Designing a minibinder against a lytic transglycosylase domain

A tyrosine sits on a helix of our target, a lytic transglycosylase domain-containing protein, with an arginine right beside it. Facing them is a minibinder of 71 residues. Nothing here has been measured: structures and binding outcomes alike are computed.

Target sequence: MVVAASAQSRVPERLTYAMVRAESAGDPTALSRTGAMGLMQLMPQTARAYRVDDPYDPWQNLVGGTRYLHDLLARYHGNVTLAVAAYNAGPRAVDRYRGIPPFTETRAYVSRVLRDLGS

Starting binder: PTEEELRLADEAFDEYIREHGDSNLTDTERLTILINKLKERMKAAGLPTGRPLLGDLYIDIIEEVERRRNQ

A model of the two together, with the target as the first chain:
Amino acid sequence: MVVAASAQSRVPERLTYAMVRAESAGDPTALSRTGAMGLMQLMPQTARAYRVDDPYDPWQNLVGGTRYLHDLLARYHGNVTLAVAAYNAGPRAVDRYRGIPPFTETRAYVSRVLRDLGS
Amino acid sequence: PTEEELRLADEAFDEYIREHGDSNLTDTERLTILINKLKERMKAAGLPTGRPLLGDLYIDIIEEVERRRNQ
Repeated sequence: MVVAASAQSRVPERLTYAMVRAESAGDPTALSRTGAMGLMQLMPQTARAYRVDDPYDPWQNLVGGTRYLHDLLARYHGNVTLAVAAYNAGPRAVDRYRGIPPFTETRAYVSRVLRDLGS
Repeated sequence: PTEEELRLADEAFDEYIREHGDSNLTDTERLTILINKLKERMKAAGLPTGRPLLGDLYIDIIEEVERRRNQ
């Protein structure tokens, strides 16, 4: 599923794997306290924006999440660090700070994903 | 943003002004302080304050309160 969704959305599959691990540890039933759902931890508004009818369906979640990731990579001109930061903190925060926002959780998330990619 | 979130942000602005009103802070330093004050007030009120998308949520709330204060 990850390879197919990544190919369809034109994002690196290694990045998708790293983000699925960081977001849900591969649990398609994951639900955060703030309402993030499924493999790529889609918030309800993100799921609506990317037309994800069932965010707990592994395929629908991966397609929605990789499409969002693709749009973030495009927004940041292929800069993986900024796209990953924006996936966690939101693109408005990344734009306002002109970089990784000084949020402990966001910096930890970026470090975790990039370390996974570098291994 | 909800009316409760806006009230909490308005309180955070009042506290910020009391503590930093004469300070020579950059826009990003100010924003970080406001976000942290809002987070603490939301947590005390039992509202969700975790990741993910909450960076944009905090920005949206703070900008709306700024707009209302400038009317």

The binder's second helix meets the target's Tyr97 and Arg96, its third helix meets Arg92 and Ala93, and the loop between them passes Thr34 and Met43. Every substitution is in the binder, and the contact partners I name are the target's. We compare each variant with the baseline, the best design so far.

We begin with proline 52 to asparagine and isoleucine 59 to tryptophan. The loop proline rests on Ala36, Met43 and Asn88, and the third-helix isoleucine on Ala93. The binder is predicted to bind far less tightly. No reliable pose emerges; tryptophan may be too bulky, but either substitution could be responsible.

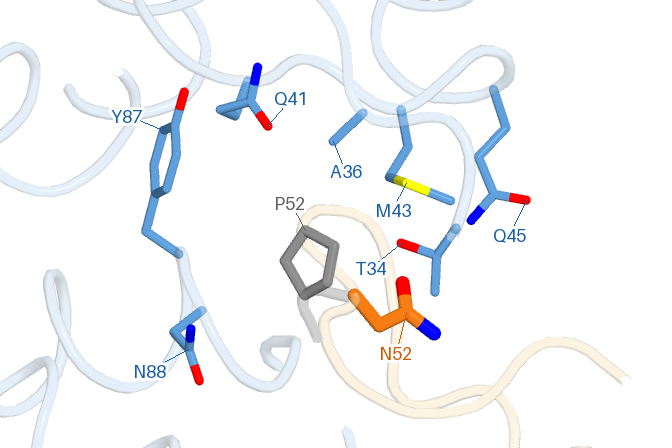
Proline 52 to asparagine, laid onto the earlier pose near Ala36, Met43 and Asn88, with the old side chain gray, the new one orange and target residues blue. These views use one predicted model apiece and draw its polar contacts as dashes; the description keeps to bonds found in a majority of the models.

Next come leucine 53 to glycine and glutamate 63 to aspartate. The loop leucine touches Met43 and bonds backbone to backbone with Asn88, while the third-helix glutamate pairs with Arg92 and Arg96. Predicted affinity moves upward. Glycine keeps the backbone bond, aspartate keeps Arg96, and the binder's Asp56 picks up Arg92. The binder's Arg30 also leaves Arg96, perhaps easing repulsion, while its Arg51 trades Glu23 for Met43. We carry both forward without separating their effects.

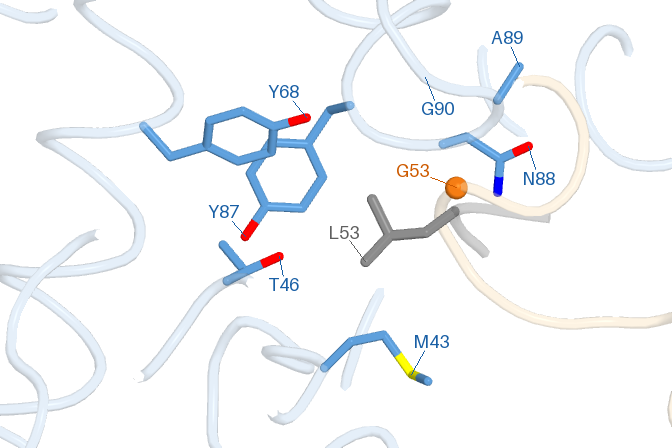
Leucine 53 to glycine, near Met43 and Asn88.

Now take proline 48 to tyrosine, at a loop position against Thr34, with aspartate 63 to glutamine, at the salt bridge to Arg96. The modelled interaction loses much of its strength. Tyrosine only grazes Glu105 and glutamine only grazes Arg96, so lost packing and lost charge may both matter.

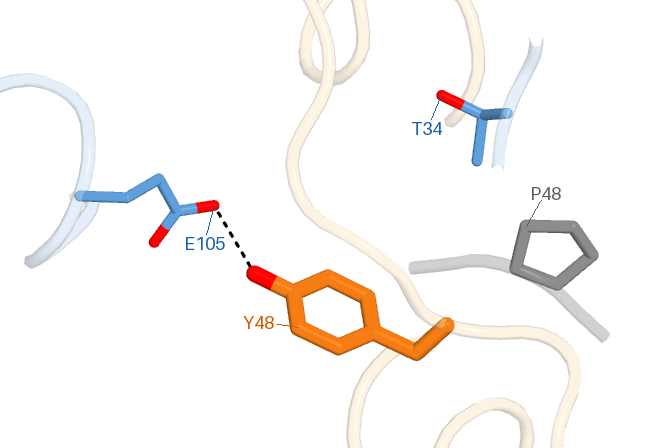
Proline 48 to tyrosine, near Thr34 and Glu105.

Here we combine isoleucine 35 to methionine, isoleucine 59 to valine and aspartate 60 to glutamate. The first, in the second helix, lies on Phe103; the second on Ala93 and Arg96; the third pairs with Arg92. The binder is expected to bind far less tightly. The substitutions are conservative, yet the model cannot place the binder with confidence, suggesting that shape matters at one or more of these positions.

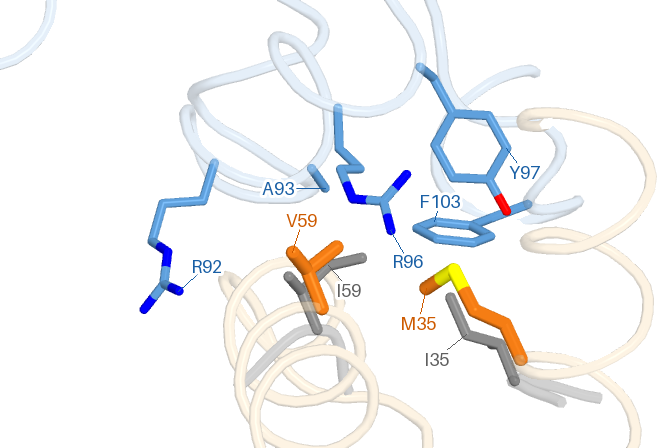
Isoleucine 59 to valine and isoleucine 35 to methionine, near Ala93, Arg96 and Phe103.

In the second helix, we try leucine 31 to phenylalanine and isoleucine 35 to glutamine. The leucine lies against Arg96 and Tyr97, the isoleucine against Phe103. Computed affinity drops sharply. There is no dependable pose, and either the added bulk or the added polarity could spoil this nonpolar face.

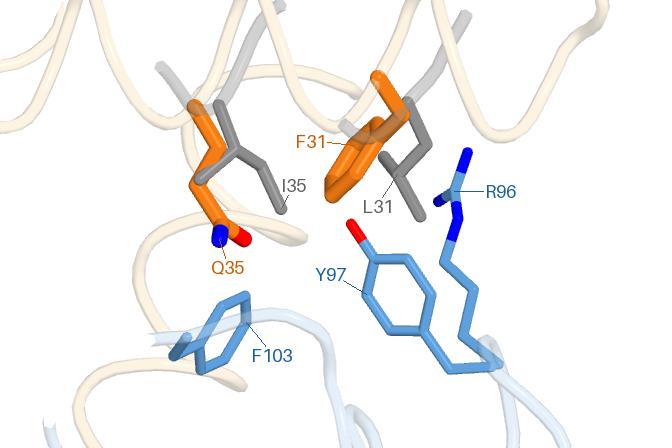
Leucine 31 to phenylalanine and isoleucine 35 to glutamine, near Arg96, Tyr97 and Phe103.

Threonine 32 to alanine alters a second-helix residue that hydrogen-bonds to Tyr97. The predicted interaction is far weaker than the baseline's. The binder finds no convincing position, plausibly because alanine lacks the hydroxyl that helps anchor this helix.

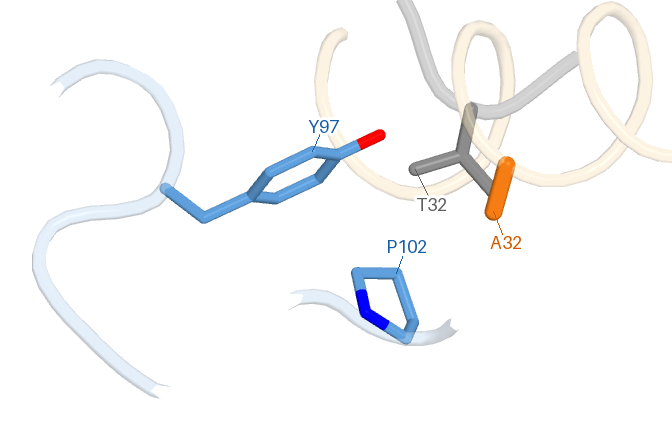
Threonine 32 to alanine, near Tyr97 and Pro102.

We then pair threonine 32 to alanine, at that Tyr97 contact, with arginine 51 to lysine, where the loop lies on Thr34 and Met43. In the model, the binder holds far less tightly. The pose is again uncertain, and since alanine alone does that, we learn little about lysine.

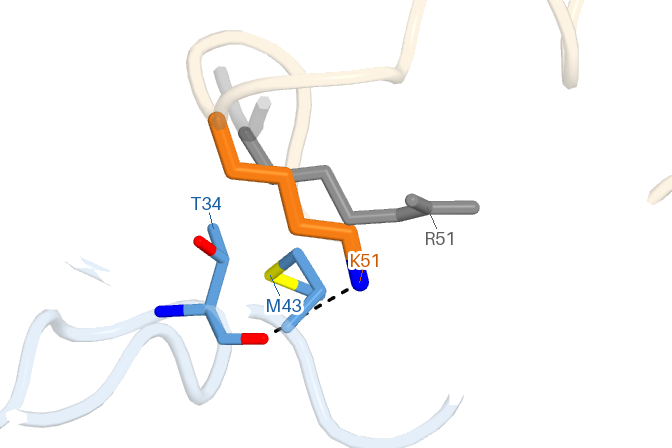
Arginine 51 to lysine, near Thr34 and Met43.

Consider threonine 49 to serine, proline 52 to aspartate and aspartate 63 to glutamate. The loop threonine brushes Glu105, the proline sits on Ala36 and Met43, and the aspartate pairs with Arg96. Predicted affinity moves downward. Glutamate reaches both Arg92 and Arg96, but serine and the new aspartate hardly meet the target. The binder's Arg51 loses its packing, its Asp56 loses the Arg92 salt bridge, and its Arg30 returns near Arg96. Together, these changes probably outweigh the gain.

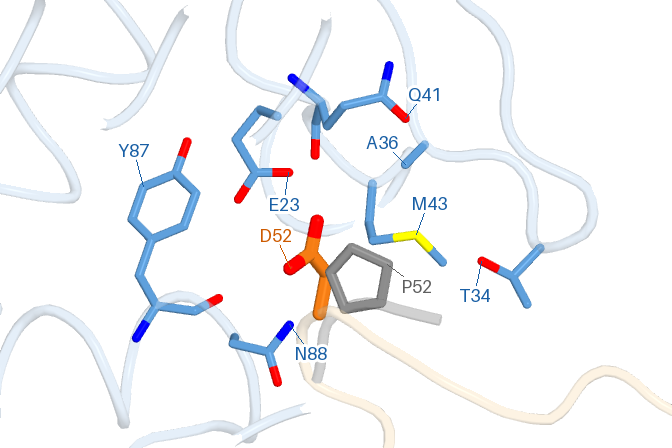
Proline 52 to aspartate, near Ala36, Met43 and Asn88.

Leucine 31 to tyrosine comes with aspartate 63 to histidine. Both original residues touch Arg96, and the leucine also touches Tyr97. The computed interaction loses a great deal of strength. With no trustworthy pose, we can only suspect the larger ring, the missing negative charge, or both.

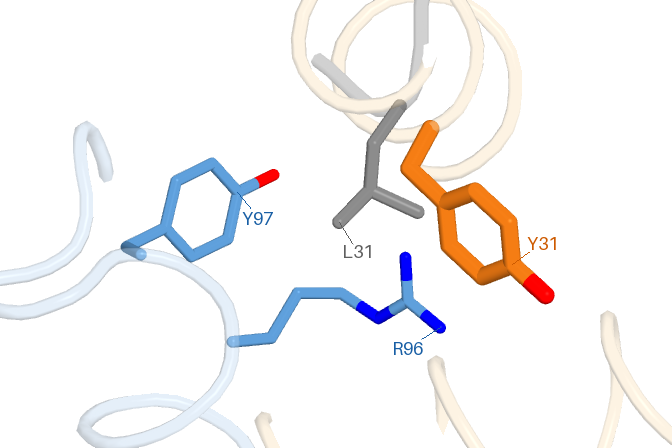
Leucine 31 to tyrosine, near Arg96 and Tyr97.

Isoleucine 59 to aspartate changes the residue lying on Ala93 and Arg96. The binder is predicted to bind far less tightly. No clear pose survives. Despite the nearby arginines, this spot seems to need a well-fitting hydrocarbon side chain.

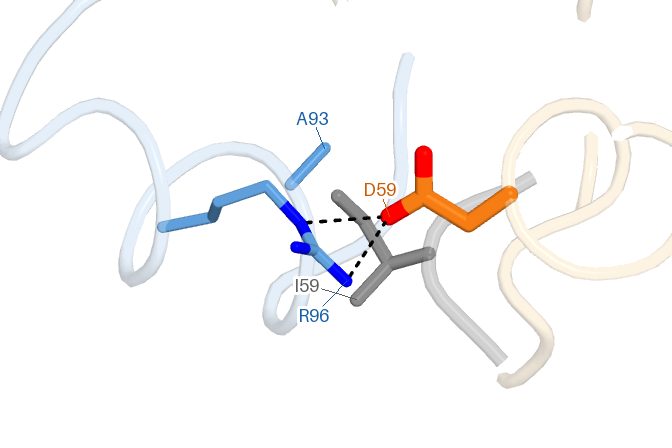
Isoleucine 59 to aspartate, near Ala93 and Arg96.

Back in the loop, we make arginine 51 to glycine and proline 52 to leucine. The arginine contacts Thr34 and Met43, the proline Ala36 and Met43. Modelled affinity rises. The glycine backbone hydrogen-bonds to Glu105, and leucine reaches Glu23, Gln41, Met43, Tyr87 and Asn88. Either could explain the gain, and both join the baseline.

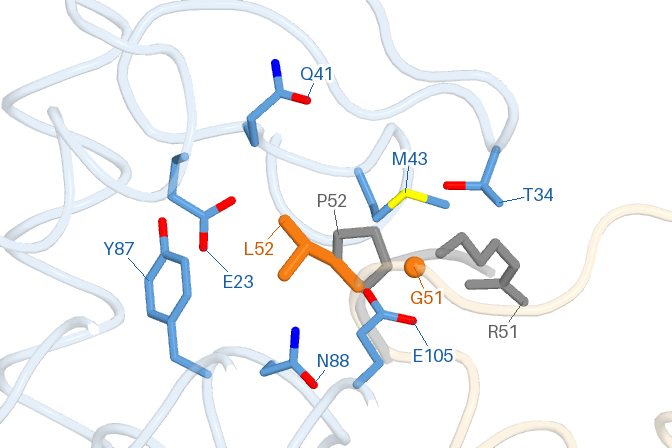
Proline 52 to leucine and arginine 51 to glycine, near Gln41, Met43, Tyr87 and Glu105.

Now aspartate 56 to tryptophan, early in the third helix. This aspartate rests on Gly90, hydrogen-bonds to the backbone of Ala89, Arg92 and Ala93, and forms a salt bridge with Arg92. The predicted interaction weakens greatly. The model offers no firm pose. A small carboxylate suits the exposed backbone amides at the start of a target helix, and a bulky indole presumably cannot replace it.

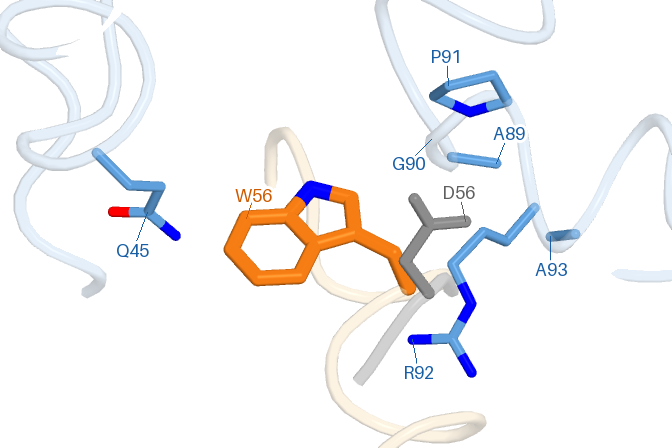
Aspartate 56 to tryptophan, near Ala89, Gly90, Arg92 and Ala93.

Threonine 28 to leucine changes a second-helix residue resting on Tyr97. The binder is expected to bind more tightly. Leucine keeps the same partner, and its larger nonpolar surface probably covers the ring better. We keep it.

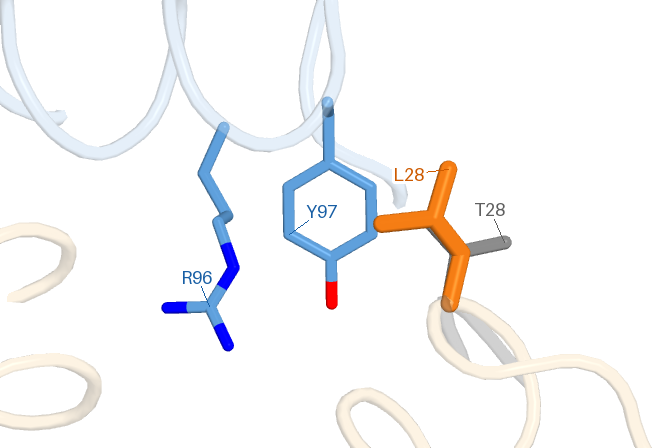
Threonine 28 to leucine, near Arg96 and Tyr97.

We test leucine 31 to phenylalanine alone, where leucine meets Arg96 and Tyr97. Computed affinity falls steeply. Phenylalanine retains Arg96 but loses Tyr97, and the binder's Thr32 loses contact with Pro102. An aromatic ring seems to fit poorly here, consistent with both earlier variants at this position.

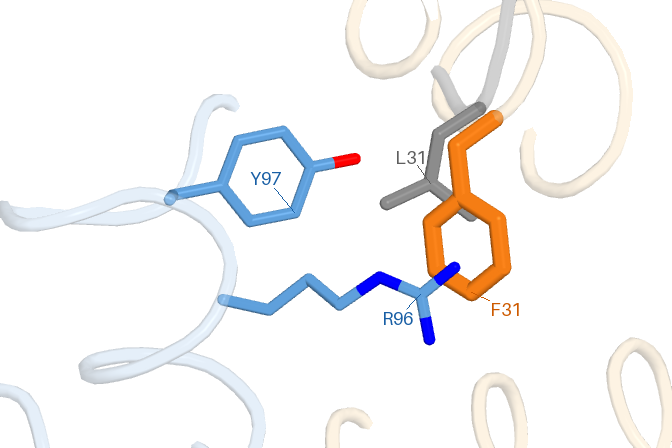
Leucine 31 to phenylalanine, near Arg96 and Tyr97.

Next we combine leucine 52 to proline, leucine 54 to methionine and leucine 57 to arginine. The first touches Glu23, Gln41, Tyr87 and Asn88. In the third helix, the second skims Thr34 and Ala89, and the third has no lasting contact. The predicted interaction gains strength over the baseline. Proline returns to Ala36, methionine settles on Thr34, and arginine makes no lasting contact either. The binder's Pro48 gains Arg33, and its Gly51 regains a bond to Glu105 that had lapsed in the baseline. The loop may be better seated, though no single substitution can take the credit. All three go forward.

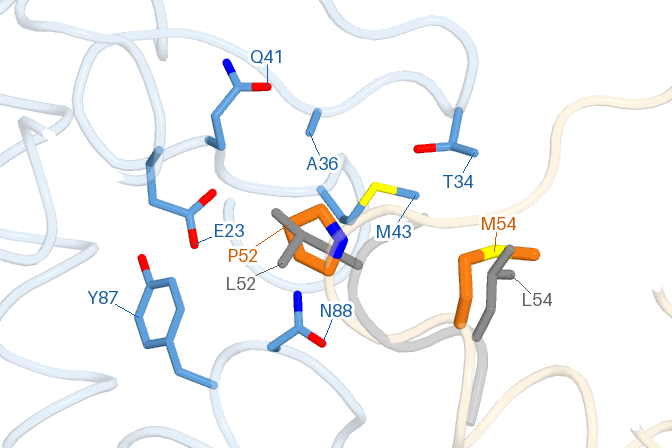
Leucine 52 to proline and leucine 54 to methionine, near Thr34, Ala36 and Asn88.

Leucine 28 to aspartate replaces a side chain now lying on both Arg96 and Tyr97. The binder is predicted to bind less tightly. Aspartate still touches Tyr97 and gains a salt bridge with Arg98, which apparently does not repay the lost nonpolar packing.

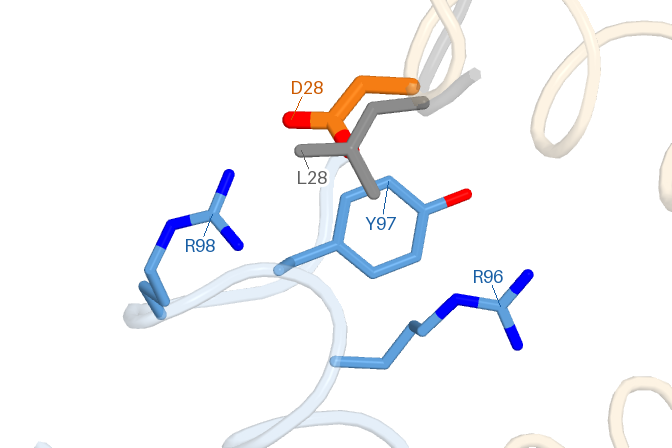
Leucine 28 to aspartate, near Arg96, Tyr97 and Arg98.

Leucine 28 to glutamate puts a longer acid at that same contact with Arg96 and Tyr97. Modelled affinity declines. Glutamate also touches Tyr97 and pairs with Arg98, so extra reach does not seem to make up for leucine's hydrophobic surface.

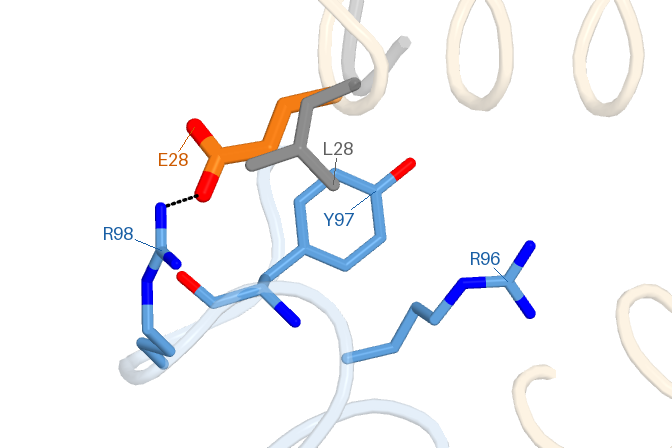
Leucine 28 to glutamate, near Arg96, Tyr97 and Arg98.

The best design overall is therefore the baseline with Leu28, Gly51, Gly53, Met54, Arg57 and Asp63, and with its original Pro52 restored. It is predicted to bind far better than the starting binder, with a confidently modelled interface.

Final binder: PTEEELRLADEAFDEYIREHGDSNLTDLERLTILINKLKERMKAAGLPTGGPGMGDRYIDIIDEVERRRNQ

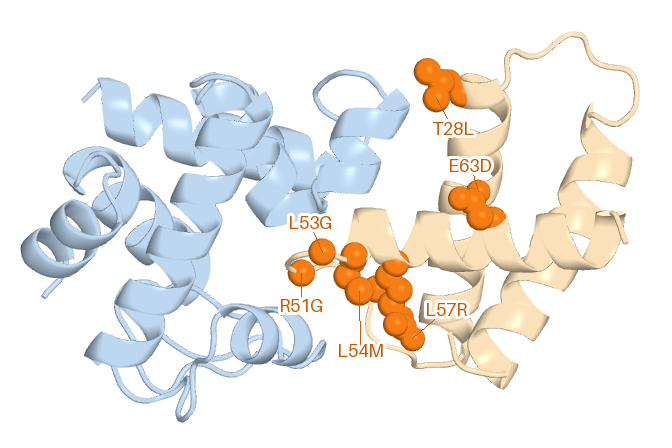
The final complex, with the target pale blue, the binder pale orange and side chains that differ from the start as orange spheres.

So what does this target want? Around its Tyr97, the predictions favor leucines at binder positions 28 and 31 and a hydrogen-bonding threonine at 32. In the third helix, they favor a small acid at 56 against the target's backbone and Arg92, and isoleucine at 59 on Ala93.

Other preferences rest on combined substitutions and are less certain: isoleucine at 35 on Phe103, aspartates at 60 and 63 facing Arg92 and Arg96, and methionine at 54 on Thr34. The same goes for the loop, with glycines at 51 and 53 bonding through their backbones, proline at 48, and a nonpolar residue at 52.

The predictions argue against aromatic rings at 31 or 56, alanine at 32, and acids at 28 or 59. Even on this arginine-rich surface, they do not favor giving up good nonpolar packing for an extra salt bridge.